# A minibinder interface with a YafQ family toxin

Target, a type II toxin-antitoxin system YafQ family toxin from Campylobacterales: MLKLKIENSFKRDVKIAYKQGLKQDEIEPIIHKLLSQELLEPKYKDHKLQGDLKDFRECHIKPDLLLIYQVKQDSLHLVRIGSHSHLFK

Starting minibinder, 89 residues: DNNNDRRDTLFTLTVRKDPEDPKRFTGTLRGDNGKSASATGVFKSKTEAVILFPTGEIVTVRAKTHAAAVRKMKILPLIRLAIYLLLFQ

A model of the two together, with the target as the first chain:
């Protein structure tokens, strides 16, 4: 099981996401699989980002709610969470 | 750019059994930012436990095997207590 690291940017993002109706049962199963290093089901569209973000991964918690994360050195880093427009302007 | 704003928060979960009742346990999550929160649980069977969180939520964990139940008992409090600390601390 990986360690859990929360980036400061995720802290701000997750507060917004919860205010907008994110439920525990929507995010918890995904983080559970990531901490366990299990593959996400295809519906979450998990993939590596490209370019300057090539060390990061993205998945879709919901159709318009993205999780940006990174796995390194036995740690799961939660980096950002939000809509595509919020994260990528 | 503030250097204090660049630090991740590493969360560590410690699970301790009640010395007087081995079916009871307390999971304490501590962040390296000095914040912590605890949840208290009871195994109802080898494959089922009930956990009380600081929000007052009561969550039942069930699994097919004892090993899977123990894994859920570590991962679920890690996720929920981390979110609690991010939202309410």
């Amino acid at each position: 099981m990986l360690k859990l690291k929360i980036e400061n940017s995720f802290k701000r993002d997750v507060k917004i996401a919860y205010k907008q109706g994110l439920k525990q049962d929507e995010i918890e199963p995904i983080i559970h699989k990531l901490l366990s290093q299990e593959l996400l089901e295809p519906k979450y569209k998990d993939h590596k980002l490209q370019g300057d973000l090539k060390d990061f991964r993205e998945c879709h918690i919901k159709p318009d709610l993205l999780l940006i994360y990174q796995v390194k050195q036995d740690s799961l880093h939660l980096v950002r969470i939000g809509s595509h427009s919020h994260l990528f302007k | 750019d503030n250097n204090n704003d660049r630090r991740d928060t590493l969360f560590t979960l410690t699970v301790r059994k009640d010395p007087e009742d081995p079916k009871r346990f307390t999971g304490t999550l501590r962040g390296d930012n000095g914040k912590s929160a605890s949840a208290t649980g009871v195994f109802k069977s080898k494959t089922e436990a009930v956990i009380l969180f600081p929000t007052g939520e009561i969550v039942t964990v069930r699994a097919k095997t004892h090993a899977a139940a123990v894994r859920k008992m570590k991962i679920l409090p890690l996720i929920r207590l981390a979110i609690y600390l991010l939202l309410f601390q």

The site combines a target strand, Lys3 to Ile6, with a helical surface that includes Lys11, Val14, Tyr18, Glu28, Ile31, His32 and Leu35. The binder's first strand pairs with the target strand through backbone hydrogen bonds, from binder Thr9 to target Ile6 and from binder Phe11 to target Leu4. The binder's helix lies across the helical surface.

All structures and binding effects described here are computed, and none has been measured. Each variant is made from the running best and compared with it, beginning with the starting design.

## The binder helix around target Glu28

The first variant has asparagine in place of Asp8, glutamine in place of Leu76, aspartate in place of Arg80 and phenylalanine in place of Leu86. Binder Asp8 lies against the like-charged target Glu7 and hydrogen-bonds to target His77. Leu76 rests on target Glu28, Arg80 forms a salt bridge with that glutamate and touches target Gln24, and Leu86 meets target Ile6, Phe10, Lys11 and Val14.

The combination is predicted to diminish binding greatly and gives no reliable bound structure. Repulsion between Asp80 and target Glu28 is a plausible contributor, but the substitutions cannot be judged separately.

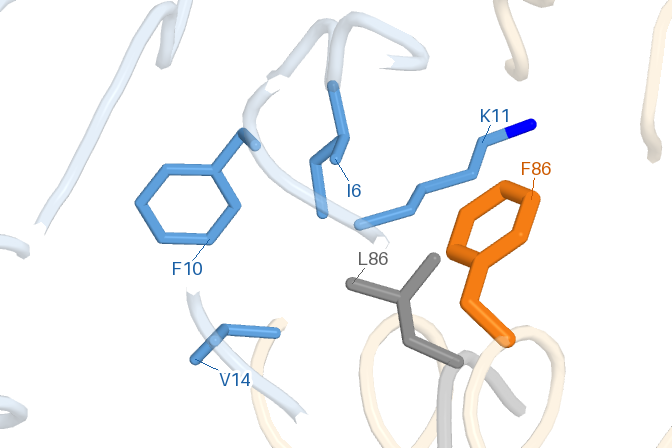
Phenylalanine in place of binder Leu86, near target Ile6, Phe10, Lys11 and Val14, with the old side chain gray, the new one orange and target residues blue. These views use one predicted model apiece and draw its polar contacts as dashes; the description keeps to bonds found in a majority of the models.

Another variant puts methionine in place of both Ile79 and Arg80. Binder Ile79 sits among target Glu28, Ile31, His32 and Leu35, beside the Arg80 salt bridge. The pair is computed to be highly unfavorable, leaving the binder's placement uncertain. Methionine offers neither isoleucine's branched shape nor arginine's charge, and either loss could matter.

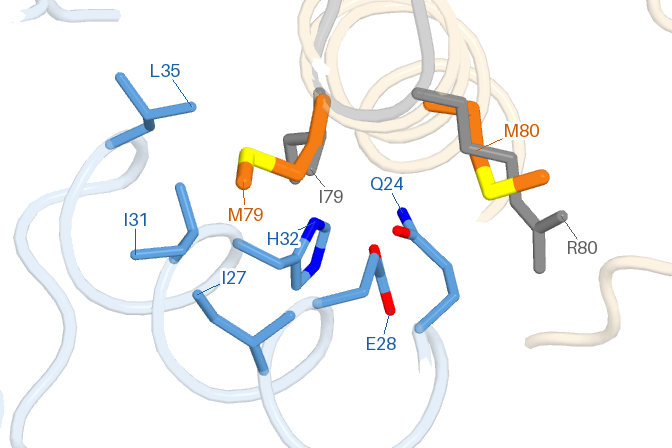
Methionine in place of binder Ile79 and Arg80, with target Gln24, Glu28, Ile31, His32 and Leu35.

Glutamate in place of Arg80, on its own, reverses the charge facing target Glu28. This is predicted to diminish binding sharply, and no dependable complex emerges. The likely reason is that a salt bridge gives way to repulsion between carboxylates.

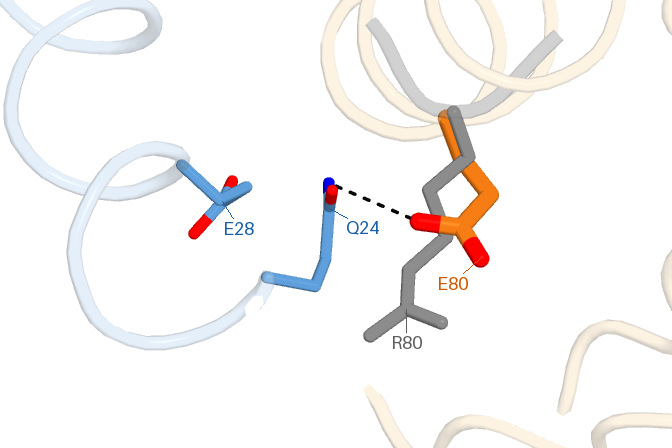
Glutamate in place of binder Arg80, with target Gln24 and Glu28.

## The hydrophobic face of the binder helix

Phenylalanine in place of Leu78 comes with threonine in place of Ile79. Binder Leu78 contacts target Met1, Leu4 and Leu35, sharing Leu35 with binder Ile79. Together the substitutions are computed to be very unfavorable, with no trustworthy binding geometry. The ring may crowd its neighbors, or the smaller, polar threonine may cover the hydrophobic surface poorly.

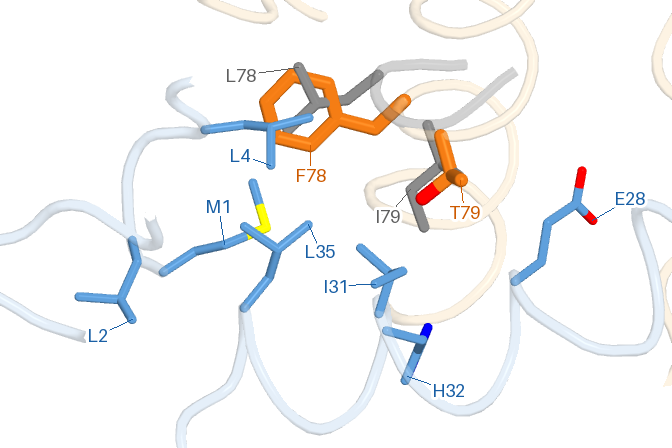
Phenylalanine in place of binder Leu78 and threonine in place of Ile79, with target Met1, Leu4, Ile31, His32 and Leu35.

The next variant carries alanine in place of Arg7, tyrosine in place of Leu10, aspartate in place of Arg80 and valine in place of Leu86. Binder Arg7 grazes target Asn8, and Leu10 lies on target Lys3 and Lys5. Arg80 pairs with target Glu28, while Leu86 occupies the patch around target Ile6. The set is predicted to diminish binding greatly, and its contacts cannot be assigned. An acid at position 80 is again suspect, and it could mask the effects of the other substitutions.

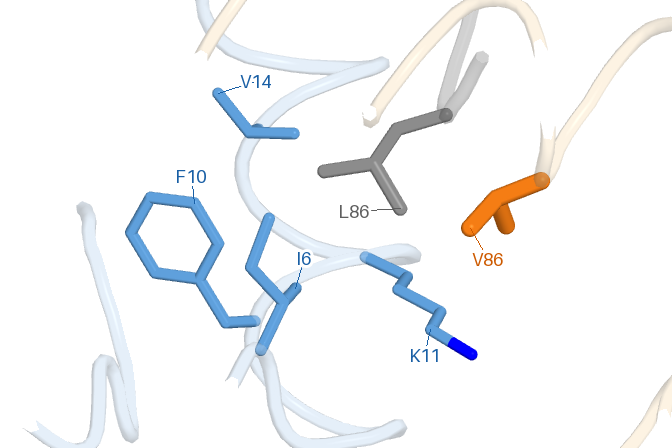
Valine in place of binder Leu86, with target Ile6, Phe10, Lys11 and Val14.

Threonine in place of Leu78 changes only the side chain facing target Met1, Leu4 and Leu35. It is computed to be strongly unfavorable, with no credible docked arrangement. A shorter side chain bearing a hydroxyl probably suits these nonpolar neighbors poorly.

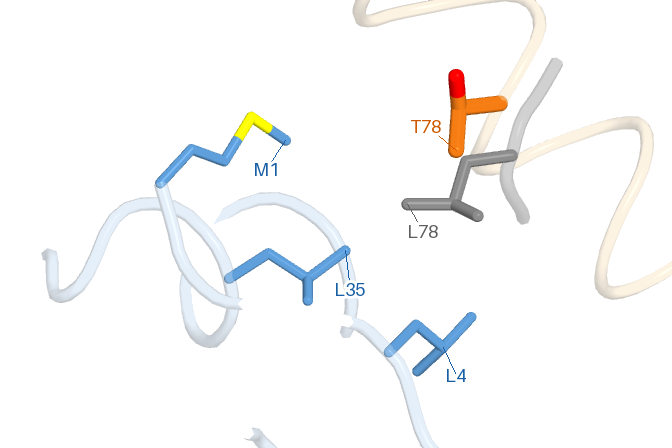
Threonine in place of binder Leu78, with target Met1, Leu4 and Leu35.

Valine in place of Leu78 and aspartate in place of Leu86 alter the contacts around target Leu4 and Ile6, respectively. The pair is predicted to diminish binding severely, and the complex is unresolved. Burying a carboxylate near target Ile6, Phe10 and Val14 would probably be costly, though valine's share is unknown.

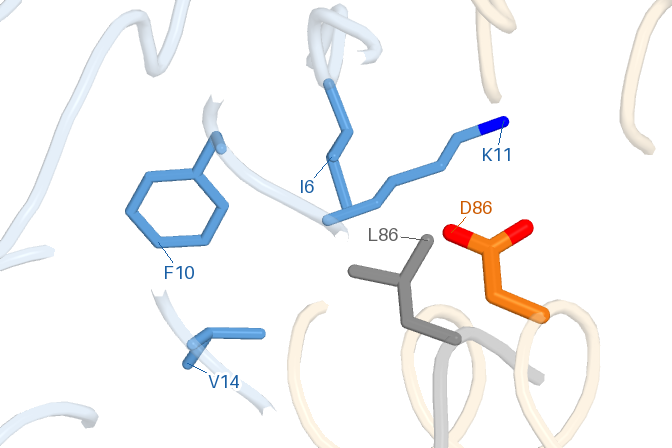
Aspartate in place of binder Leu86, with target Ile6, Phe10, Lys11 and Val14.

Tyrosine in place of Leu78 and lysine in place of Ile79 change adjacent residues that both touch target Leu35. The result is computed to be highly unfavorable, and the binder cannot be placed reliably. Added bulk at 78 or charge at 79 may disrupt the largely nonpolar packing.

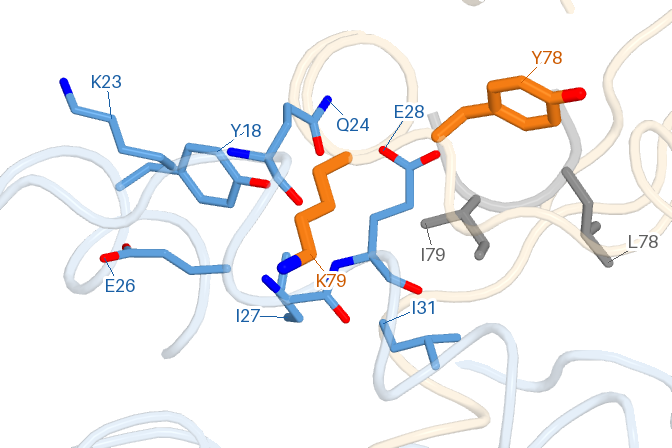
Tyrosine in place of binder Leu78 and lysine in place of Ile79, overlaid on the earlier design's pose, with target Tyr18, Gln24, Ile27, Glu28 and Ile31.

Valine in place of Leu86 now appears alone, shortening the side chain that meets target Ile6, Phe10, Lys11 and Val14. It is predicted to boost binding, and this variant becomes the running best.

Val86 retains contact with target Ile6 and Lys11. Binder Arg7 gains a backbone hydrogen bond to target Lys11, and Asp8 gains a hydrogen bond to the backbone of target Asn8, while Leu10 loses contact with target Lys3. The smaller hydrophobic residue may let the binder's nearby loop settle against the target.

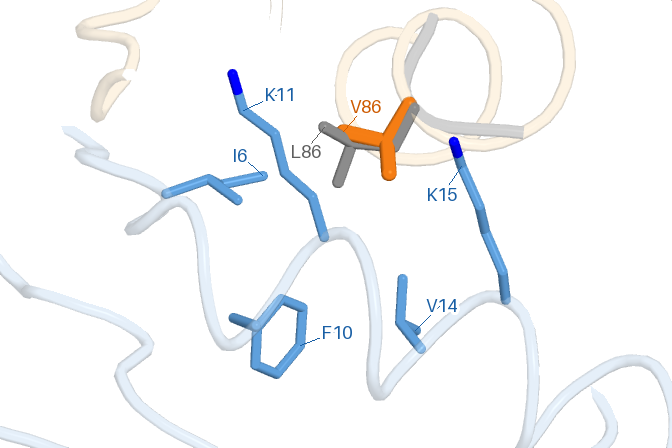
Valine in place of binder Leu86, with target Ile6, Phe10, Lys11, Val14 and Lys15.

## The patch around target Ile31 and His32

With Val86 carried forward, leucine in place of Ile79 rearranges the side chain lying among target Glu28, Ile31, His32 and Leu35. The substitution is computed to be very unfavorable and yields no dependable complex. Since the two residues match in size and are similarly hydrophobic, the position of the branch probably matters.

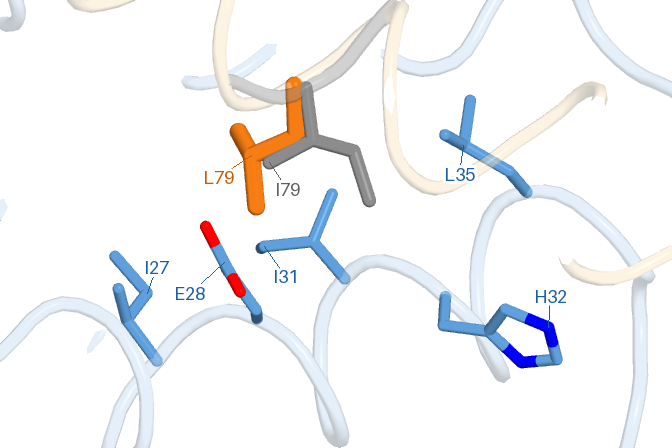
Leucine in place of binder Ile79, with target Ile27, Glu28, Ile31, His32 and Leu35.

Glutamate in place of Ile79 brings an acid to the same patch. It is predicted to diminish binding greatly, leaving the interface undefined. The carboxylate would likely shed water against target Ile31 and Leu35 while also being repelled by target Glu28.

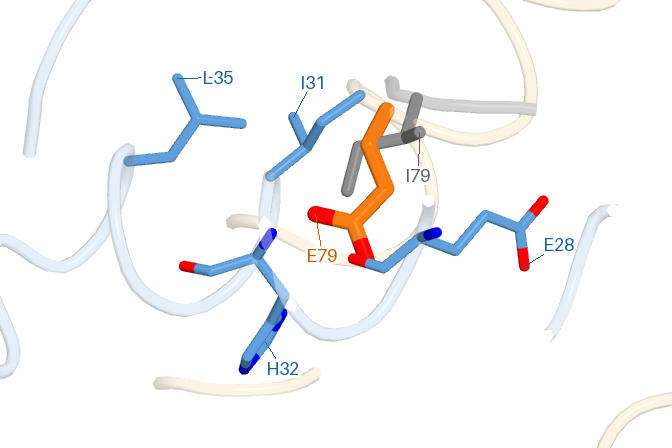
Glutamate in place of binder Ile79, with target Glu28, Ile31, His32 and Leu35.

Histidine in place of Arg7 accompanies methionine in place of Ile79. Binder Arg7 makes the backbone hydrogen bond to target Lys11, and Ile79 fills the patch around target Ile31. This pairing is computed to be strongly unfavorable, with no reliable contacts to inspect. A poor fit for unbranched methionine would agree with the other results at 79, although histidine may contribute.

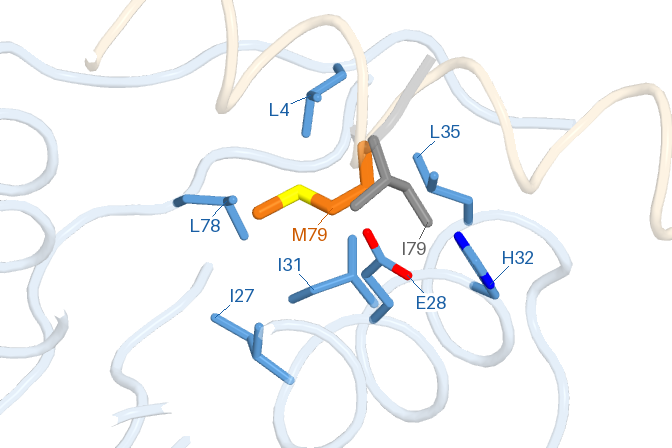
Methionine in place of binder Ile79, with target Leu4, Ile27, Glu28, Ile31, His32 and Leu35.

Serine in place of Phe11 is combined with valine in place of Ile79. Binder Phe11 pairs with the backbone of target Leu4 and leans on target Ile6, while Ile79 holds its usual patch. The variant is predicted to diminish binding steeply, and its position on the target is uncertain. Both substitutions remove nonpolar surface, so packing may suffer at the strand, the helix or both.

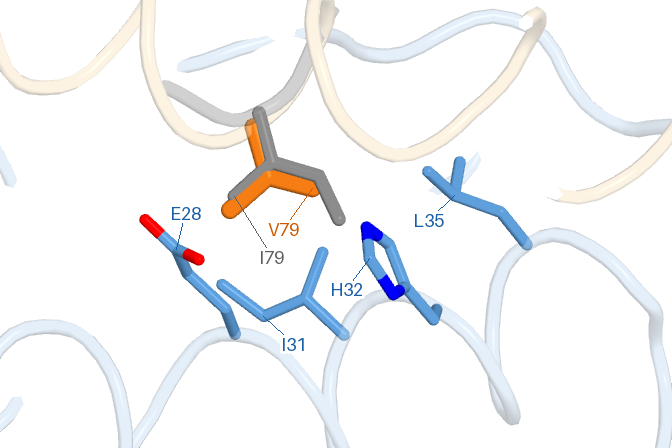
Valine in place of binder Ile79, with target Glu28, Ile31, His32 and Leu35.

## The surface at target Tyr18 and Ile27

Tyrosine in place of Ile83 enlarges a binder residue that rests on target Tyr18. Predicted binding is essentially unchanged, and the running best keeps isoleucine. Tyr83 contacts target Ile27 instead, while binder Phe88 takes up contact with Tyr18, so gains and losses may cancel.

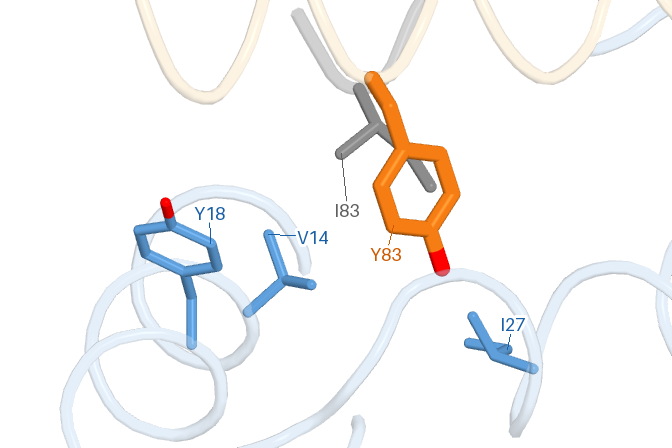
Tyrosine in place of binder Ile83, with target Val14, Tyr18 and Ile27.

Another variant has serine in place of Lys72 and leucine in place of Ile83. In the running best, Lys72 only brushes target His32, and Ile83 lies against target Tyr18. The pair is predicted to boost binding greatly, and both substitutions are carried forward.

Ser72 still just reaches target His32, Leu83 lightly touches target Tyr18 and Ile27, and binder Lys74 gains contact with target Met1. These contacts do not explain so large a gain. Leucine generally suits a helix better than isoleucine, which may help, but neither substitution is tested alone.

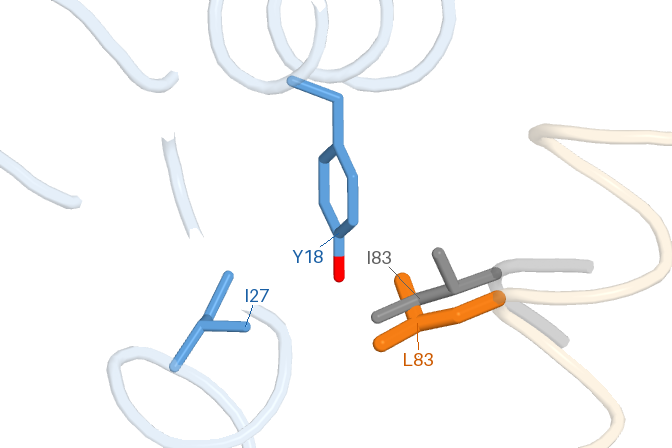
Leucine in place of binder Ile83, with target Tyr18 and Ile27.

## The target's N-terminal strand

Valine in place of Leu10 shortens a binder strand residue that lies along target Lys5. It is computed to be unfavorable, so leucine stays. Val10 still touches Lys5, leaving no obvious cause, although it may cover the lysine's aliphatic stem less fully.

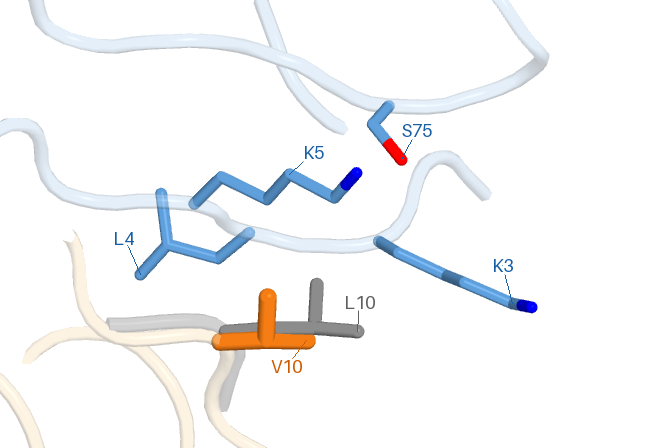
Valine in place of binder Leu10, with target Lys3, Leu4, Lys5 and Ser75.

Serine in place of Arg7 comes with valine in place of Leu78. Here binder Arg7 has its backbone hydrogen bond to target Lys11, and Leu78 contacts target Leu4 and Leu35. The combination is computed to be roughly neutral and is not kept.

Ser7 makes a backbone-to-backbone hydrogen bond with target Asn8, and Val78 meets target Met1 and Leu4. Binder Leu10 and Phe11 gain packing against target Lys3 and Leu4, respectively, while Asp8 loses its bond to target Asn8 and Lys74 leaves target Met1. These exchanges may balance, suggesting that a smaller nonpolar residue at 78 is tolerable in this setting.

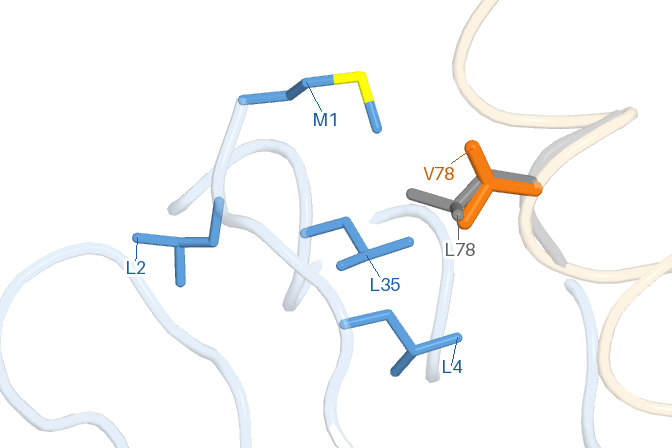
Valine in place of binder Leu78, with target Met1, Leu2, Leu4 and Leu35.

## The helix flank and the binder loops

A variant within the helix has lysine in place of Arg71, threonine in place of Leu76, isoleucine in place of Pro77 and lysine in place of Arg80. Binder Arg71 and Pro77 have no persistent target contact. Leu76 rests on target Glu28, and Arg80 touches target Gln24 while packing and pairing with Glu28. The set is predicted to boost binding and passes whole into the running best.

Lys80 preserves the salt bridge, Lys71 reaches target Met1, Thr76 skims target His32, and Ile77 makes no lasting contact. Binder Phe11 and Leu83 gain packing against target Leu4 and Glu28, respectively. Replacing proline, which lacks a backbone hydrogen bond donor, may steady the helix, but no single substitution can be credited.

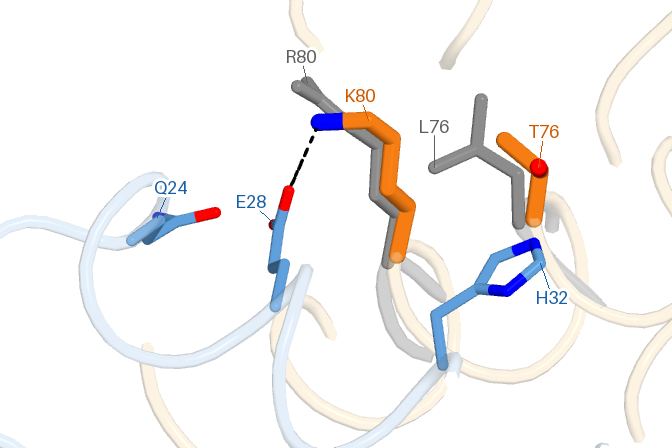
Lysine in place of binder Arg80 and threonine in place of Leu76, with target Gln24, Glu28 and His32.

Another variant combines aspartate in place of Arg6, glycine in place of Arg7, aspartate in place of Asn33 and asparagine in place of Phe88. Binder Arg6 and Arg7 make backbone hydrogen bonds to target Asn8 and Lys11, respectively. Asn33 grazes target Lys11, and Phe88 lies on target Tyr18. Predicted binding stays about level, and the running best is unchanged.

Gly7 keeps the bond to target Lys11, as a backbone interaction allows. Asp6 only brushes target Asn8, and Asp33 and Asn88 have no stable target contact. The lost interactions may be peripheral, or their loss may be offset by a more negative charge near the target's lysines.

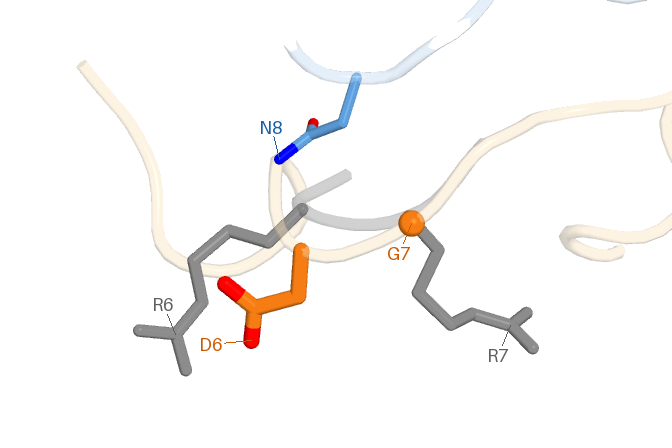
Aspartate in place of binder Arg6 and glycine in place of Arg7, with target Asn8.

## The whole interface

The best design overall carries Lys71, Ser72, Thr76, Ile77, Lys80, Leu83 and Val86. Together these substitutions are predicted to boost binding greatly over the start, and the interface is modelled with confidence.

Its sequence: DNNNDRRDTLFTLTVRKDPEDPKRFTGTLRGDNGKSASATGVFKSKTEAVILFPTGEIVTVRAKTHAAAVKSMKITILIKLALYLVLFQ

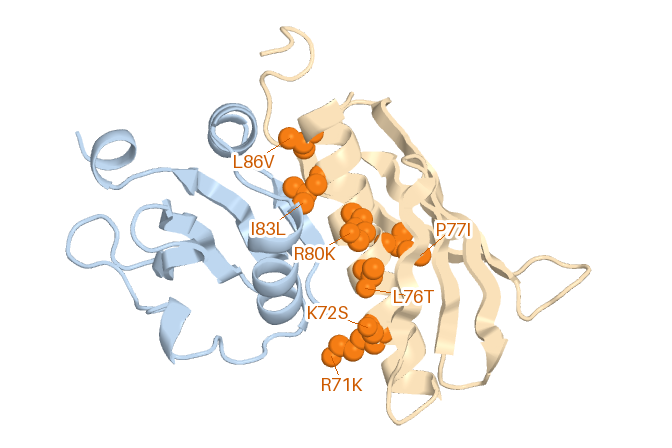
The whole final complex, with the target pale blue, the binder pale orange and the side chains that differ from the start as orange spheres.

The predictions favor a binder that pairs its strand with target Leu4 and Ile6 through Phe11 and Thr9, with leucine preferred over valine at position 10. Its helix presents a nonpolar face running from Ile75, at target Met1, His32 and Leu35, to Leu87, at target Val14, Lys15 and Tyr18, although neither of those binder positions is varied.

On that face the clearest preference is isoleucine at 79, where even leucine is computed to be highly unfavorable. Position 78 suits leucine, with valine tolerated in one combination, and position 86 favors compact valine over leucine. Position 80 calls for a positive partner for target Glu28, either arginine or lysine. Positions 7 and 83 appear more accommodating, and the best design has leucine at 83 and no proline at 77. The predictions argue against an acid at 80, against reshaping Ile79, and against polar or charged side chains at 78, 79 and probably 86.